Nanobody design against Pars_1056

The target was the UPF0282 protein Pars_1056 from Pyrobaculum arsenaticum.

Target sequence: MEILPVGEESLGVRSMCLYVETRDVRILFDAGVSLAPRRFGLPPHPRELERARSVRGEIVRLAQQADIITVSHYHRDHFTPWYPSVYMATDGETYKKVYGGKKVLMKSPADLNWSQRRRHYGLAKALQEAGAKAVYADGGEWRIGGTVIRASPPLWHGPAGSKTGRVIAFAVSDGEERLVFVPDVEGPVEPEPVAFLEEVKPTVVVVGGPPTYLGWELERALQRLTEIIDIGPHTLVLAHHLLRDLAWREKIEAVLQRAEKRGVRVATYAGLLGRKDELLEAMRRDLYAAEPAAAQPAEEGIDEGD

Starting nanobody: QVQLVESGGALVQPGGSLRLSCAASGFTFSEYSMRWYRQAPGKEREWVAGISSGGSYTSYEDSVKGRFTISRDDARNTVYLQMNSLKPEDTAVYYCAAYTYDSSGSYYDYWGQGTQVTVSS

Predicted starting complex, target first:
């Protein structure tokens, strides 16, 4: 099993896009990238815009090689939009290059809030126009040669009852490795994501970590991360929301210490690539302070529910 | 009183090197990003290099990339500009500036008085 990180906050953008290849199948998880339209009262810096365009280029390239593309939920950093966007680095043709002729495993529209229902409707129409083969994946299983792909039932995006809604996780097994992609569970906080992981017994976990930058209580998320470590994967990838905070390691120090004692490697997407974390959104004030920004095209805030 | 005092400006031959220093006082230096600007005779002041608070991000104007290096020493409240392979086009008054942005996106700045660098044979 080959694992290629594509986009994440440690790579300078909002994303969890991951490319996974087995002997039997090539999967692109959540082909999305976005930038926060405002952070610290500031729009994206030119360096963030350059990074989003670079990551979008890689998403398009890898999507053309992929057999399967996932949509875990209907937040803009988890799928490619059908419209031009500066902050998602798209033109009107990008979605065809990503989804054209592909099998798409996507979350069912059940229990979506108003904005997510609108995004689901738009994406479903765009997938049809692109000639994609979309399937609602919740709780499903697919066998492709020696590779098994499994989708979780809907999981809470953070605390139960949250307005951010629900996501689906994906497990991939090739007989030697078992990877689980668990986006936007914000820790997790609820026990159900851990229960899914305990059932799969993964060797690699990729999880959307807690939003440490919001100043919320972390106790439940830290407990869940400890439980995941105790399952015993060889690698835990802590991704996404926690990487919007320059102080994230300090806020989860107890989890990192337990991982070390248990021999569990903890990494970011940048860490998997042998690179330093580049938390450009969290550094936005520093980018502006060190480097004068030229005028850039503006785009209104579109990342609802992130 | 806030002060930024540049030093190290000199006359050098083309291909030579200089190290500029900027000593800061009267504010919390570690909370500020630092910039170097320069102004040649008859030209507008232009940004040359910047370094973030904490030093994790550096950036350079294209014409000085690979020749100039910005660094900071927070224990000494000092920012440096190491200038190598100097060219006559680098002749200017060099200014140190401190910048910070608040949570609303407003910025605050302080400026030094400058130090003269002349590159001439």
């Amino acid at each position: 099993m080959e694992i290629l990180p594509v986009g994440e906050e440690s790579l300078g953008v909002r994303s969890m896009c991951l490319y996974v290849e087995t002997r039997d199948v090539r999967i692109l998880f959540d082909a999305g990238v976005s930038l926060a339209p405002r952070r610290f009262g500031l729009p994206p810096h030119p360096r963030e815009l350059e990074r989003a365009r670079s990551v979008r280029g890689e998403i398009v390239r890898l999507a053309q090689q992929a057999d399967i593309i996932t949509v875990s939920h209907y937040h803009r950093d988890h799928f490619t939009p059908w419209y031009p966007s500066v902050y998602m680095a798209t033109d009107g043709e990008t979605y065809k290059k990503v989804y054209g002729g592909k099998k798409v495993l996507m979350k069912s529209p059940a229990d979506l809030n108003w904005s997510q229902r609108r995004r689901h409707y738009g994406l479903a129409k765009a997938l049809q126009e692109a000639g994609a083969k979309a399937v609602y994946a919740d709780g499903g299983e697919w066998r492709i040669g020696g590779t098994v792909i499994r989708a979780s039932p809907p999981l809470w995006h953070g605390p139960a009852g949250s307005k951010t809604g629900r996501v689906i996780a994906f497990a991939v097994s090739d007989g030697e490795e078992r990877l689980v992609f668990v986006p936007d569970v914000e820790g997790p906080v609820e026990p159900e994501p851990v229960a899914f992981l305990e059932e799969v017994k993964p060797t690699v976990v990729v999880v959307g970590g807690p939003p440490t930058y919001l100043g919320w209580e972390l106790e439940r998320a830290l407990q869940r991360l400890t439980e995941i470590i105790d399952i015993g994967p060889h690698t835990l990838v802590l991704a996404h929301h926690l990487l919007r905070d320059l102080a994230w390691r300090e806020k989860i120090e107890a989890v990192l210490q337990r991982a070390e004692k248990r021999g569990v490697r903890v990494a970011t997407y940048a860490g998997l690539l042998g690179r330093k974390d580049e938390l450009l959104e969290a550094m936005r004030r520093d980018l502006y302070a060190a480097e004068p920004a030229a005028a850039q095209p503006a785009e209104e805030g579109i990342d609802e529910g992130d | 009183q806030v002060q930024l005092v540049e030093s190290g400006g000199a006359l050098v031959q083309p291909g030579g090197s200089l190290r500029l220093s900027c000593a800061a006082s009267g504010f919390t230096f570690s909370e500020y990003s630092m910039r170097w600007y320069r102004q040649a005779p008859g030209k507008e002041r232009e940004w040359v290099a910047g370094i973030s608070s904490g030093g994790s991000y550096t950036s350079y104007e294209d014409s000085v990339k690979g020749r100039f290096t910005i660094s900071r020493d927070d224990a000494r409240n000092t920012v440096y500009l190491q200038m190598n392979s100097l060219k006559p086009e680098d002749t200017a008054v060099y200014y140190c500036a401190a910048y910070t942005y608040d949570s609303s996106g407003s910025y605050y700045d302080y400026w030094g008085q400058g130090t003269q660098v002349t590159v001439s044979s």

The site centred on a helical stretch near the target's C-terminus, comprising M283 and R285 through A290, and the loop residues E291 and P292 that follow it. Target loop residues F40, G41 and L42 and the helical R47 completed the surface. All structures and binding outcomes here came from computation, not measurement. Numbering is sequential along each chain, with no antibody scheme.

In the starting nanobody, R35 and W47 hydrogen-bonded to the target backbone from Y288 to A290. Binder Y57 and S59 bonded to target E291, Y99 and Y101 lay against the helix, and G105 formed a backbone hydrogen bond with target F40. This design was the first reference, meaning the best design so far, from which each candidate was made.

1. Y57V+S103M changed two binder loops. Y57 in CDR2 had hydrogen-bonded to target R47 and E291 and rested against M283, L287 and A290, while S103 in CDR3 had grazed target F40, G41 and R285. The candidate ranked lower. V57 retained only target L287, and binder W47 lost its backbone bond. New contacts from M103 to target F40 and the T58 backbone to target R47 apparently could not replace tyrosine's reach and hydroxyl, although neither mutation was tested alone.

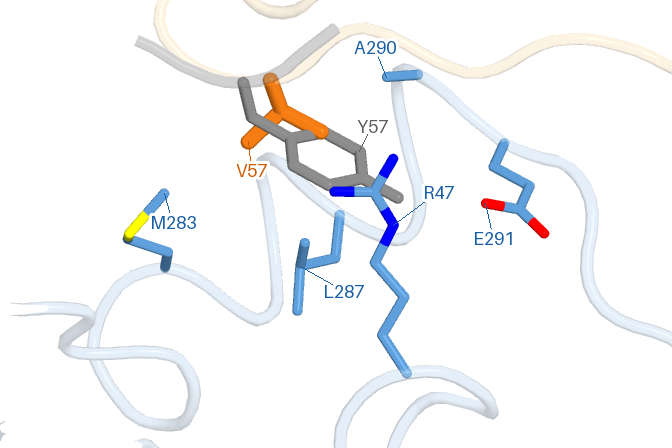
Y57V with target R47, M283, L287, A290 and E291, showing the old side chain in gray, the new in orange and target residues in blue. Each close-up shows one of several predicted models, with close polar atoms joined by dashes; a bond that most other predictions lack is treated as absent in the text.

2. S33A+T100Y altered a CDR1 serine lying against target A289 and A290 and a CDR3 threonine that brushed A289. The ranking was essentially unchanged. A33 kept both contacts, and Y100 made no stable one. Binder Y57 gained packing against target R47, perhaps offset by the loss of the S52 contact with target D286 and the G105 bond to target F40.

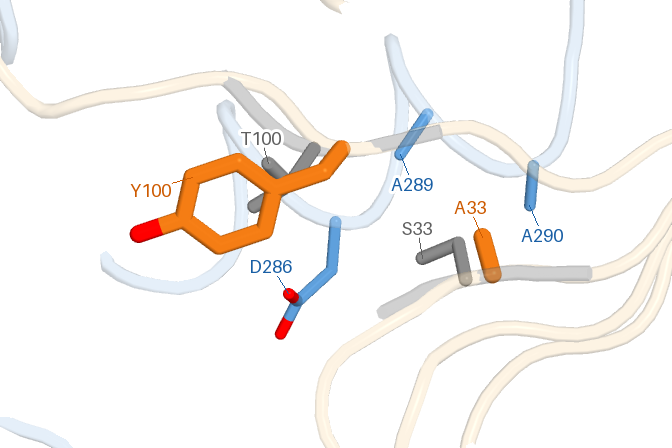
S33A+T100Y with target D286, A289 and A290.

3. Y57N+S104L replaced the CDR2 tyrosine spanning target R47, M283, L287, A290 and E291, along with a CDR3 serine that skimmed target F40 and G41. Predicted binding was far weaker. The nanobody could not be placed reliably, so no new contacts could be assigned. As in candidate 1, losing the aromatic ring was a plausible cause.

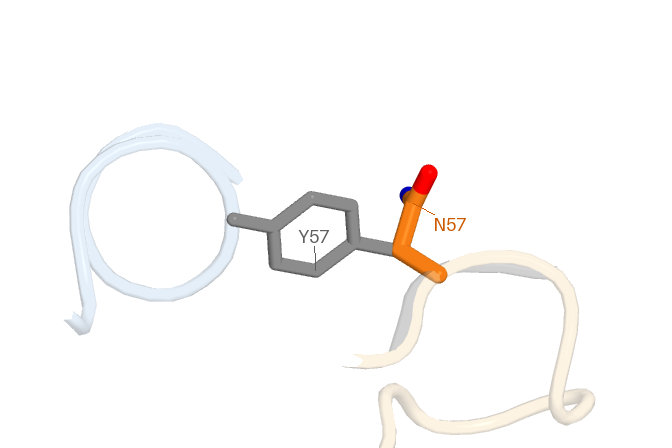
Y57N, with the old binder laid onto the new pose and no target residue near enough to draw.

4. E31S+S33A fell within CDR1, where E31 had no lasting target contact and S33 met target A289 and A290. This candidate scored above the start and became the reference. S31 remained free, and A33 touched the same two alanines. A methyl group may suit that small nonpolar patch better than a hydroxyl, but S33A had brought no gain alongside T100Y, so it could not take sole credit.

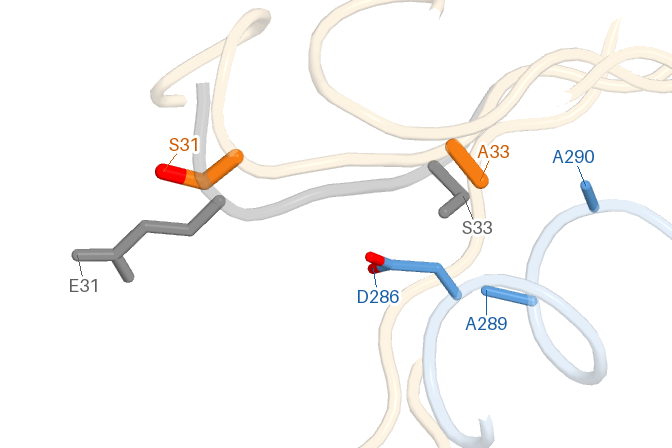
E31S+S33A with target D286, A289 and A290.

5. S31E+S56Y+T100R put a mutation in each CDR. Of the old residues, only S56 had reached the target, lightly, at M283. The candidate scored level with the reference. None of the new side chains found a steady partner. Binder A33 and R35 lost contact with target A290, and S59 lost its bond to target E291, at no evident net cost.

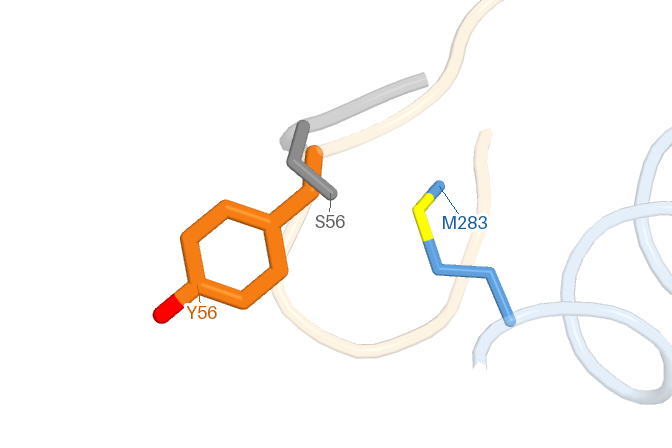
S56Y with target M283.

6. S31E+A33S+T100Y combined mutations at two noncontacting binder positions with replacement of the alanine facing target A289 and A290. It ranked far lower, and no dependable pose emerged. Returning a hydroxyl to that nonpolar patch may have hurt, but the starting design had accommodated both S33 and E31, which suggested that the combination with Y100 mattered.

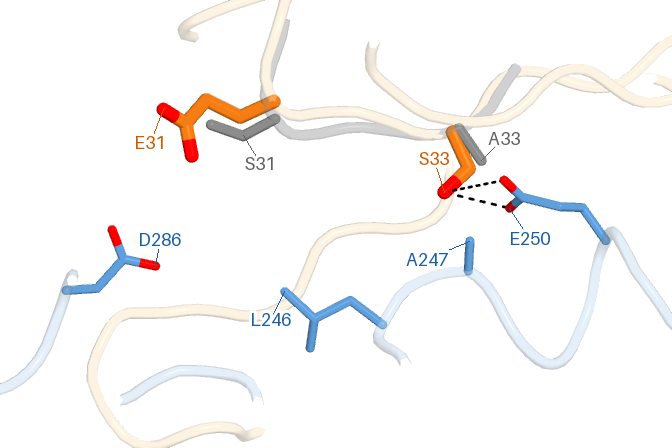
S31E+A33S with target L246, A247, E250 and D286, the old binder laid onto the new pose.

7. S31E+G54Y+T100R changed three binder residues that had no stable hold on the target. Predicted binding stayed about the same. Y54 in CDR2 settled against target L246 and M283, and its backbone joined binder S52 and S53 in hydrogen bonding to target D286. Binder S59, however, let go of target E291, so the loop seemed to have traded one set of contacts for another.

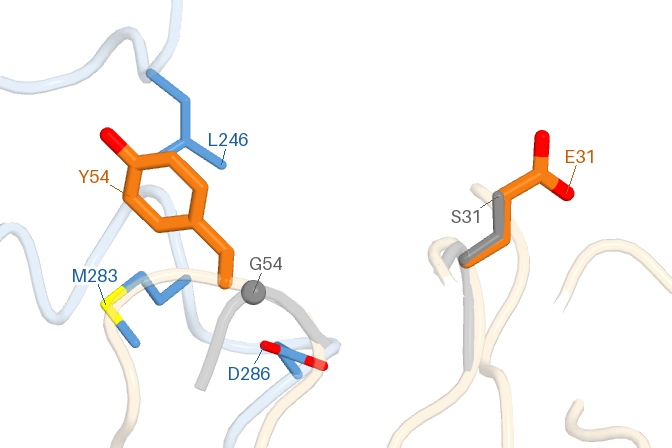
S31E+G54Y with target L246, M283 and D286, the old binder laid onto the new pose.

8. S31E+T100R+S103Y paired two mutations at noncontacting positions with one at the CDR3 serine bordering target F40, G41 and R285. The score did not clearly separate it from the reference. Y103 lay against target F40 and R285 and hydrogen-bonded to the latter. Why these additions brought no gain was not apparent from the contacts.

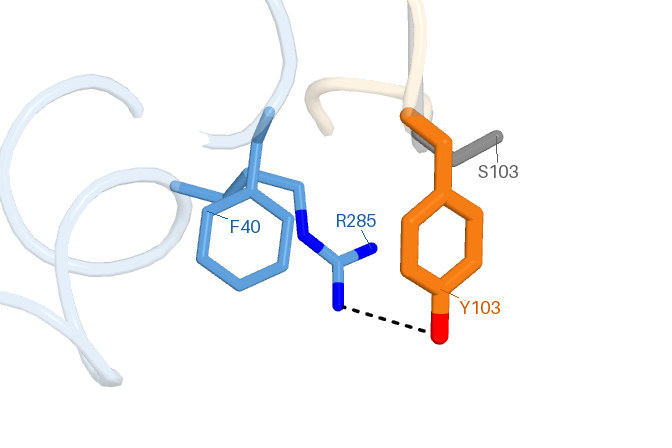
S103Y with target F40 and R285.

9. R35N+S53Y+S59W+Y99G spanned all three CDRs. R35 had bonded to the backbone of target Y288 and A289 and touched A290 and P292. S53 had grazed target D286, S59 had bonded to target E291, and Y99 had covered target A289. By the score, the candidate was greatly inferior. It gave no trustworthy pose. Shortening two contacting side chains while enlarging two serines probably spoiled the fit, though no single mutation could be blamed.

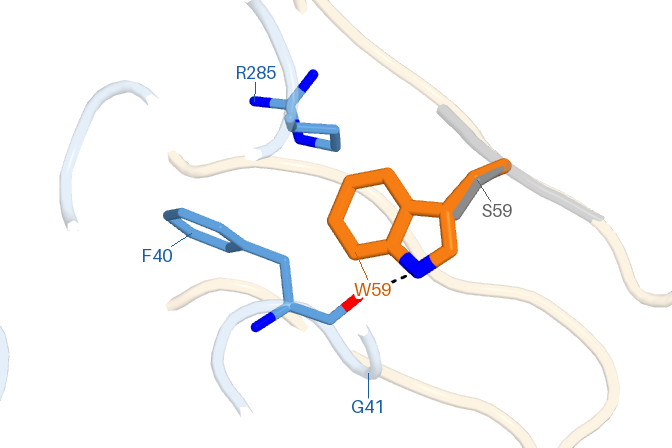
S59W with target F40, G41 and R285, the old binder laid onto the new pose.

10. S31E+S53R+G54S+T100Y changed four binder residues, of which only S53 in CDR2 had touched the target, faintly, at D286. Predicted binding was stronger, and all four were carried forward. R53 formed a salt bridge with target D286, despite lying near the positive R285, while the other three made no steady contact. The sequence differed from candidate 2 only by S53R+G54S, which made the salt bridge the likeliest explanation without isolating it.

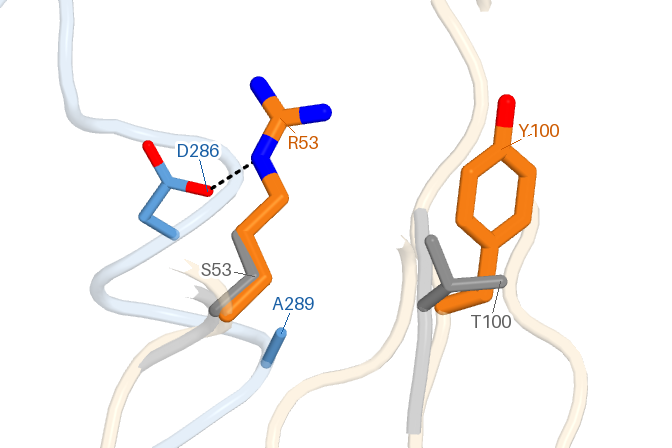
S53R+T100Y with target D286 and A289.

11. S54G+K65R+S103E+S106T altered CDR2, the framework and CDR3. Only S103 had met the target, glancing off F40, G41 and R285. The candidate ranked slightly higher and became the reference. E103 kept the same marginal contacts, and the others had no lasting ones. Attraction between the glutamate and target R285 was conceivable, but the contacts did not explain the small gain.

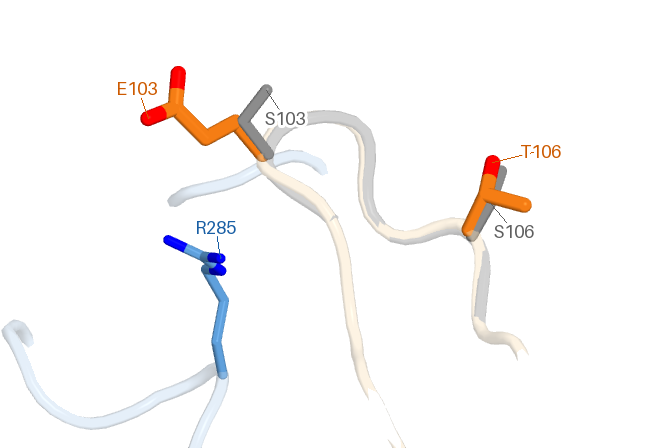
S103E+S106T with target R285.

12. A33N+R65K replaced the CDR1 alanine set against target A289 and A290 and a framework arginine with no steady partner. It scored far below the reference. N33 touched only target A289, and K65 remained unengaged. Since lysine had occupied position 65 in earlier references, the likelier problem was a larger, polar amide pressed against a close nonpolar surface.

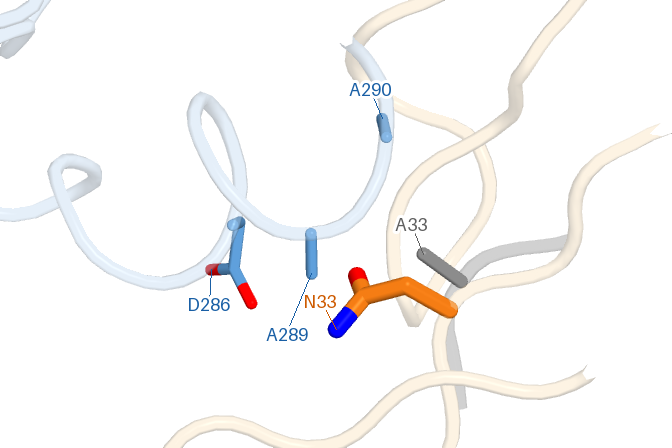
A33N with target D286, A289 and A290.

13. A33T+R65K again changed the binder alanine facing target A289 and A290 and the noncontacting arginine. Predicted binding was much weaker. T33 kept both contacts, Y57 gained one with target M283, and E103 formed a salt bridge with target R285. However, R53 lost its packing against target D286, and K65 lay near the like-charged target R47. The branched threonine may have disturbed a tight fit, with repulsion possibly adding to the cost.

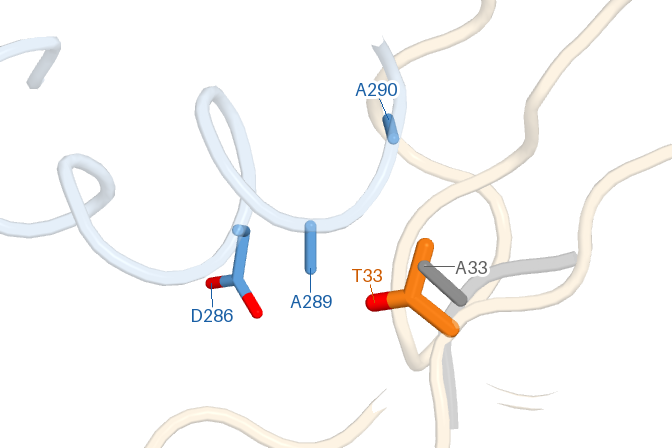
A33T with target D286, A289 and A290.

14. E31D+S56T made conservative changes to a CDR1 residue without a stable contact and a CDR2 residue that brushed target M283. The candidate ranked alongside the reference. D31 and T56 behaved like their predecessors, as might be expected at the edge of an interface. Binder R53 and Y57 lost packing against target D286 and R47, respectively, without a clear penalty.

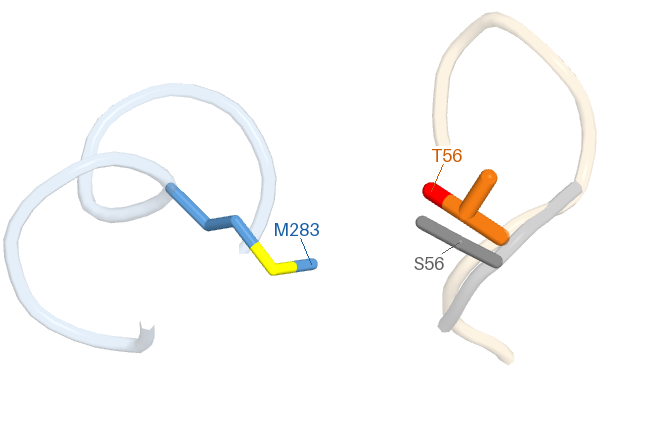
S56T with target M283.

15. A33G+S56T+T106K changed the CDR1 alanine against target A289 and A290, the CDR2 serine skimming target M283, and a CDR3 threonine with no steady contact. It was slightly superior by the score and became the reference. G33 only grazed target A289, T56 stayed marginal and K106 found no partner, but binder S52 gained contact with target D286. Removing the methyl may have let CDR2 sit closer, though the three effects were not separated.

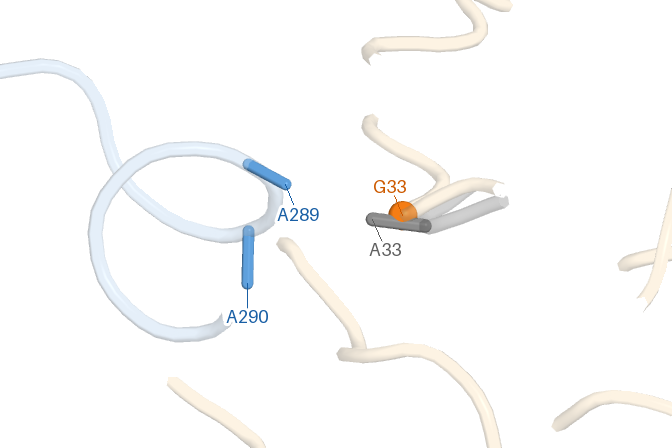
A33G with target A289 and A290.

16. G54S+K106T changed a CDR2 and a CDR3 residue, neither in steady contact with the target. The candidate ranked far lower. The nanobody adopted a different pose, with T106 hydrogen-bonded to target K276. Both S54 and T106 had appeared in earlier references, so the loss seemed to depend on their combination or background, and the contacts did not explain the shift.

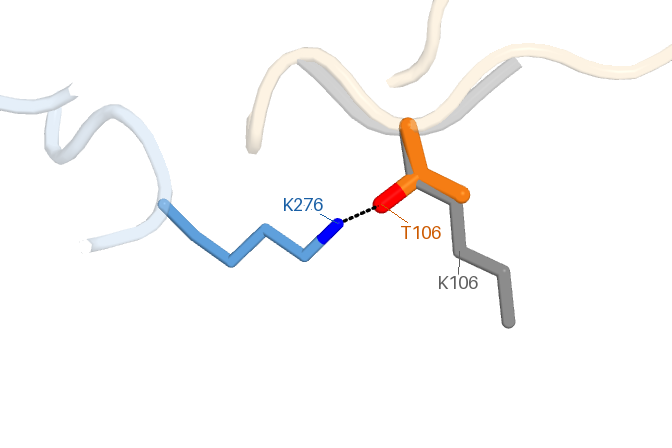
K106T with target K276, the old binder laid onto the new pose.

17. G33A+G55D+K106T changed the CDR1 glycine that lightly touched target A289, plus noncontacting residues in CDR2 and CDR3. It scored slightly below the reference. A33 again lay against target A289 and A290, while binder S52 lost target D286. This mirrored candidate 15 and fitted the idea that less bulk at position 33 lets CDR2 approach, although D55 or T106 could also have contributed.

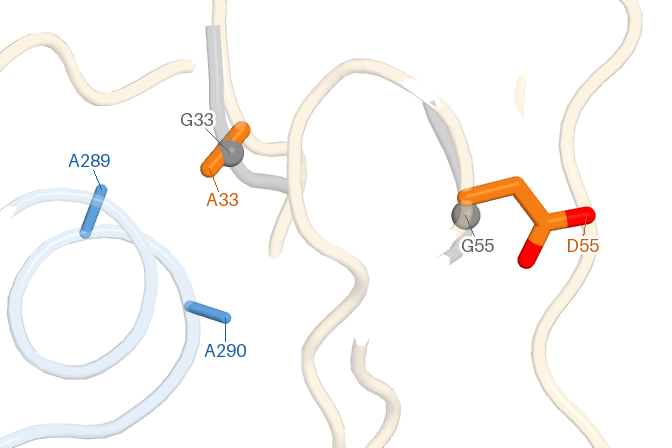
G33A+G55D with target A289 and A290.

Candidate 15 was the best design overall, differing from the start by S33G+S53R+S56T+K65R+T100Y+S103E+S106K. It ranked far higher than the starting nanobody, and its interface was predicted with confidence.

Final nanobody: QVQLVESGGALVQPGGSLRLSCAASGFTFSEYGMRWYRQAPGKEREWVAGISRGGTYTSYEDSVRGRFTISRDDARNTVYLQMNSLKPEDTAVYYCAAYYYDESGKYYDYWGQGTQVTVSS

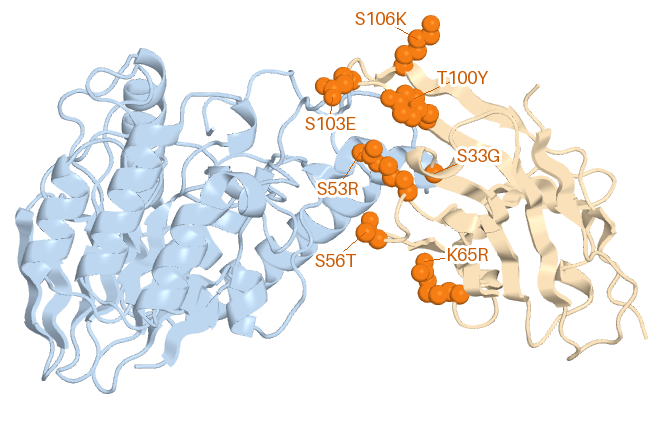
The final complex, with the target in pale blue, the binder in pale orange and side chains that differ from the start as orange spheres.

The predictions favored a binder that held both the target helix and the backbone at its end. Binder R35 and W47 supplied hydrogen bonds to that backbone, Y57 covered target M283, L287 and A290, and the Y57 and S59 hydroxyls met target E291. In CDR3, aromatic Y99 and Y101 lay over target A289, with Y101 also reaching L42, R285 and Y288, while G105 paired with the backbone of target F40. Most of these roles were inferred from the modelled contacts, since none of these residues was mutated alone.

Around that core, the predictions favored glycine or alanine at binder position 33 and an arginine at 53 able to reach target D286. They argued against asparagine or threonine at 33, smaller replacements for Y57, and changing several core residues at once. Extra aromatic contacts from positions 54 and 103 brought no net gain in the combinations tried. Positions without contacts were not always free to change, as G54S+K106T showed by altering the predicted pose.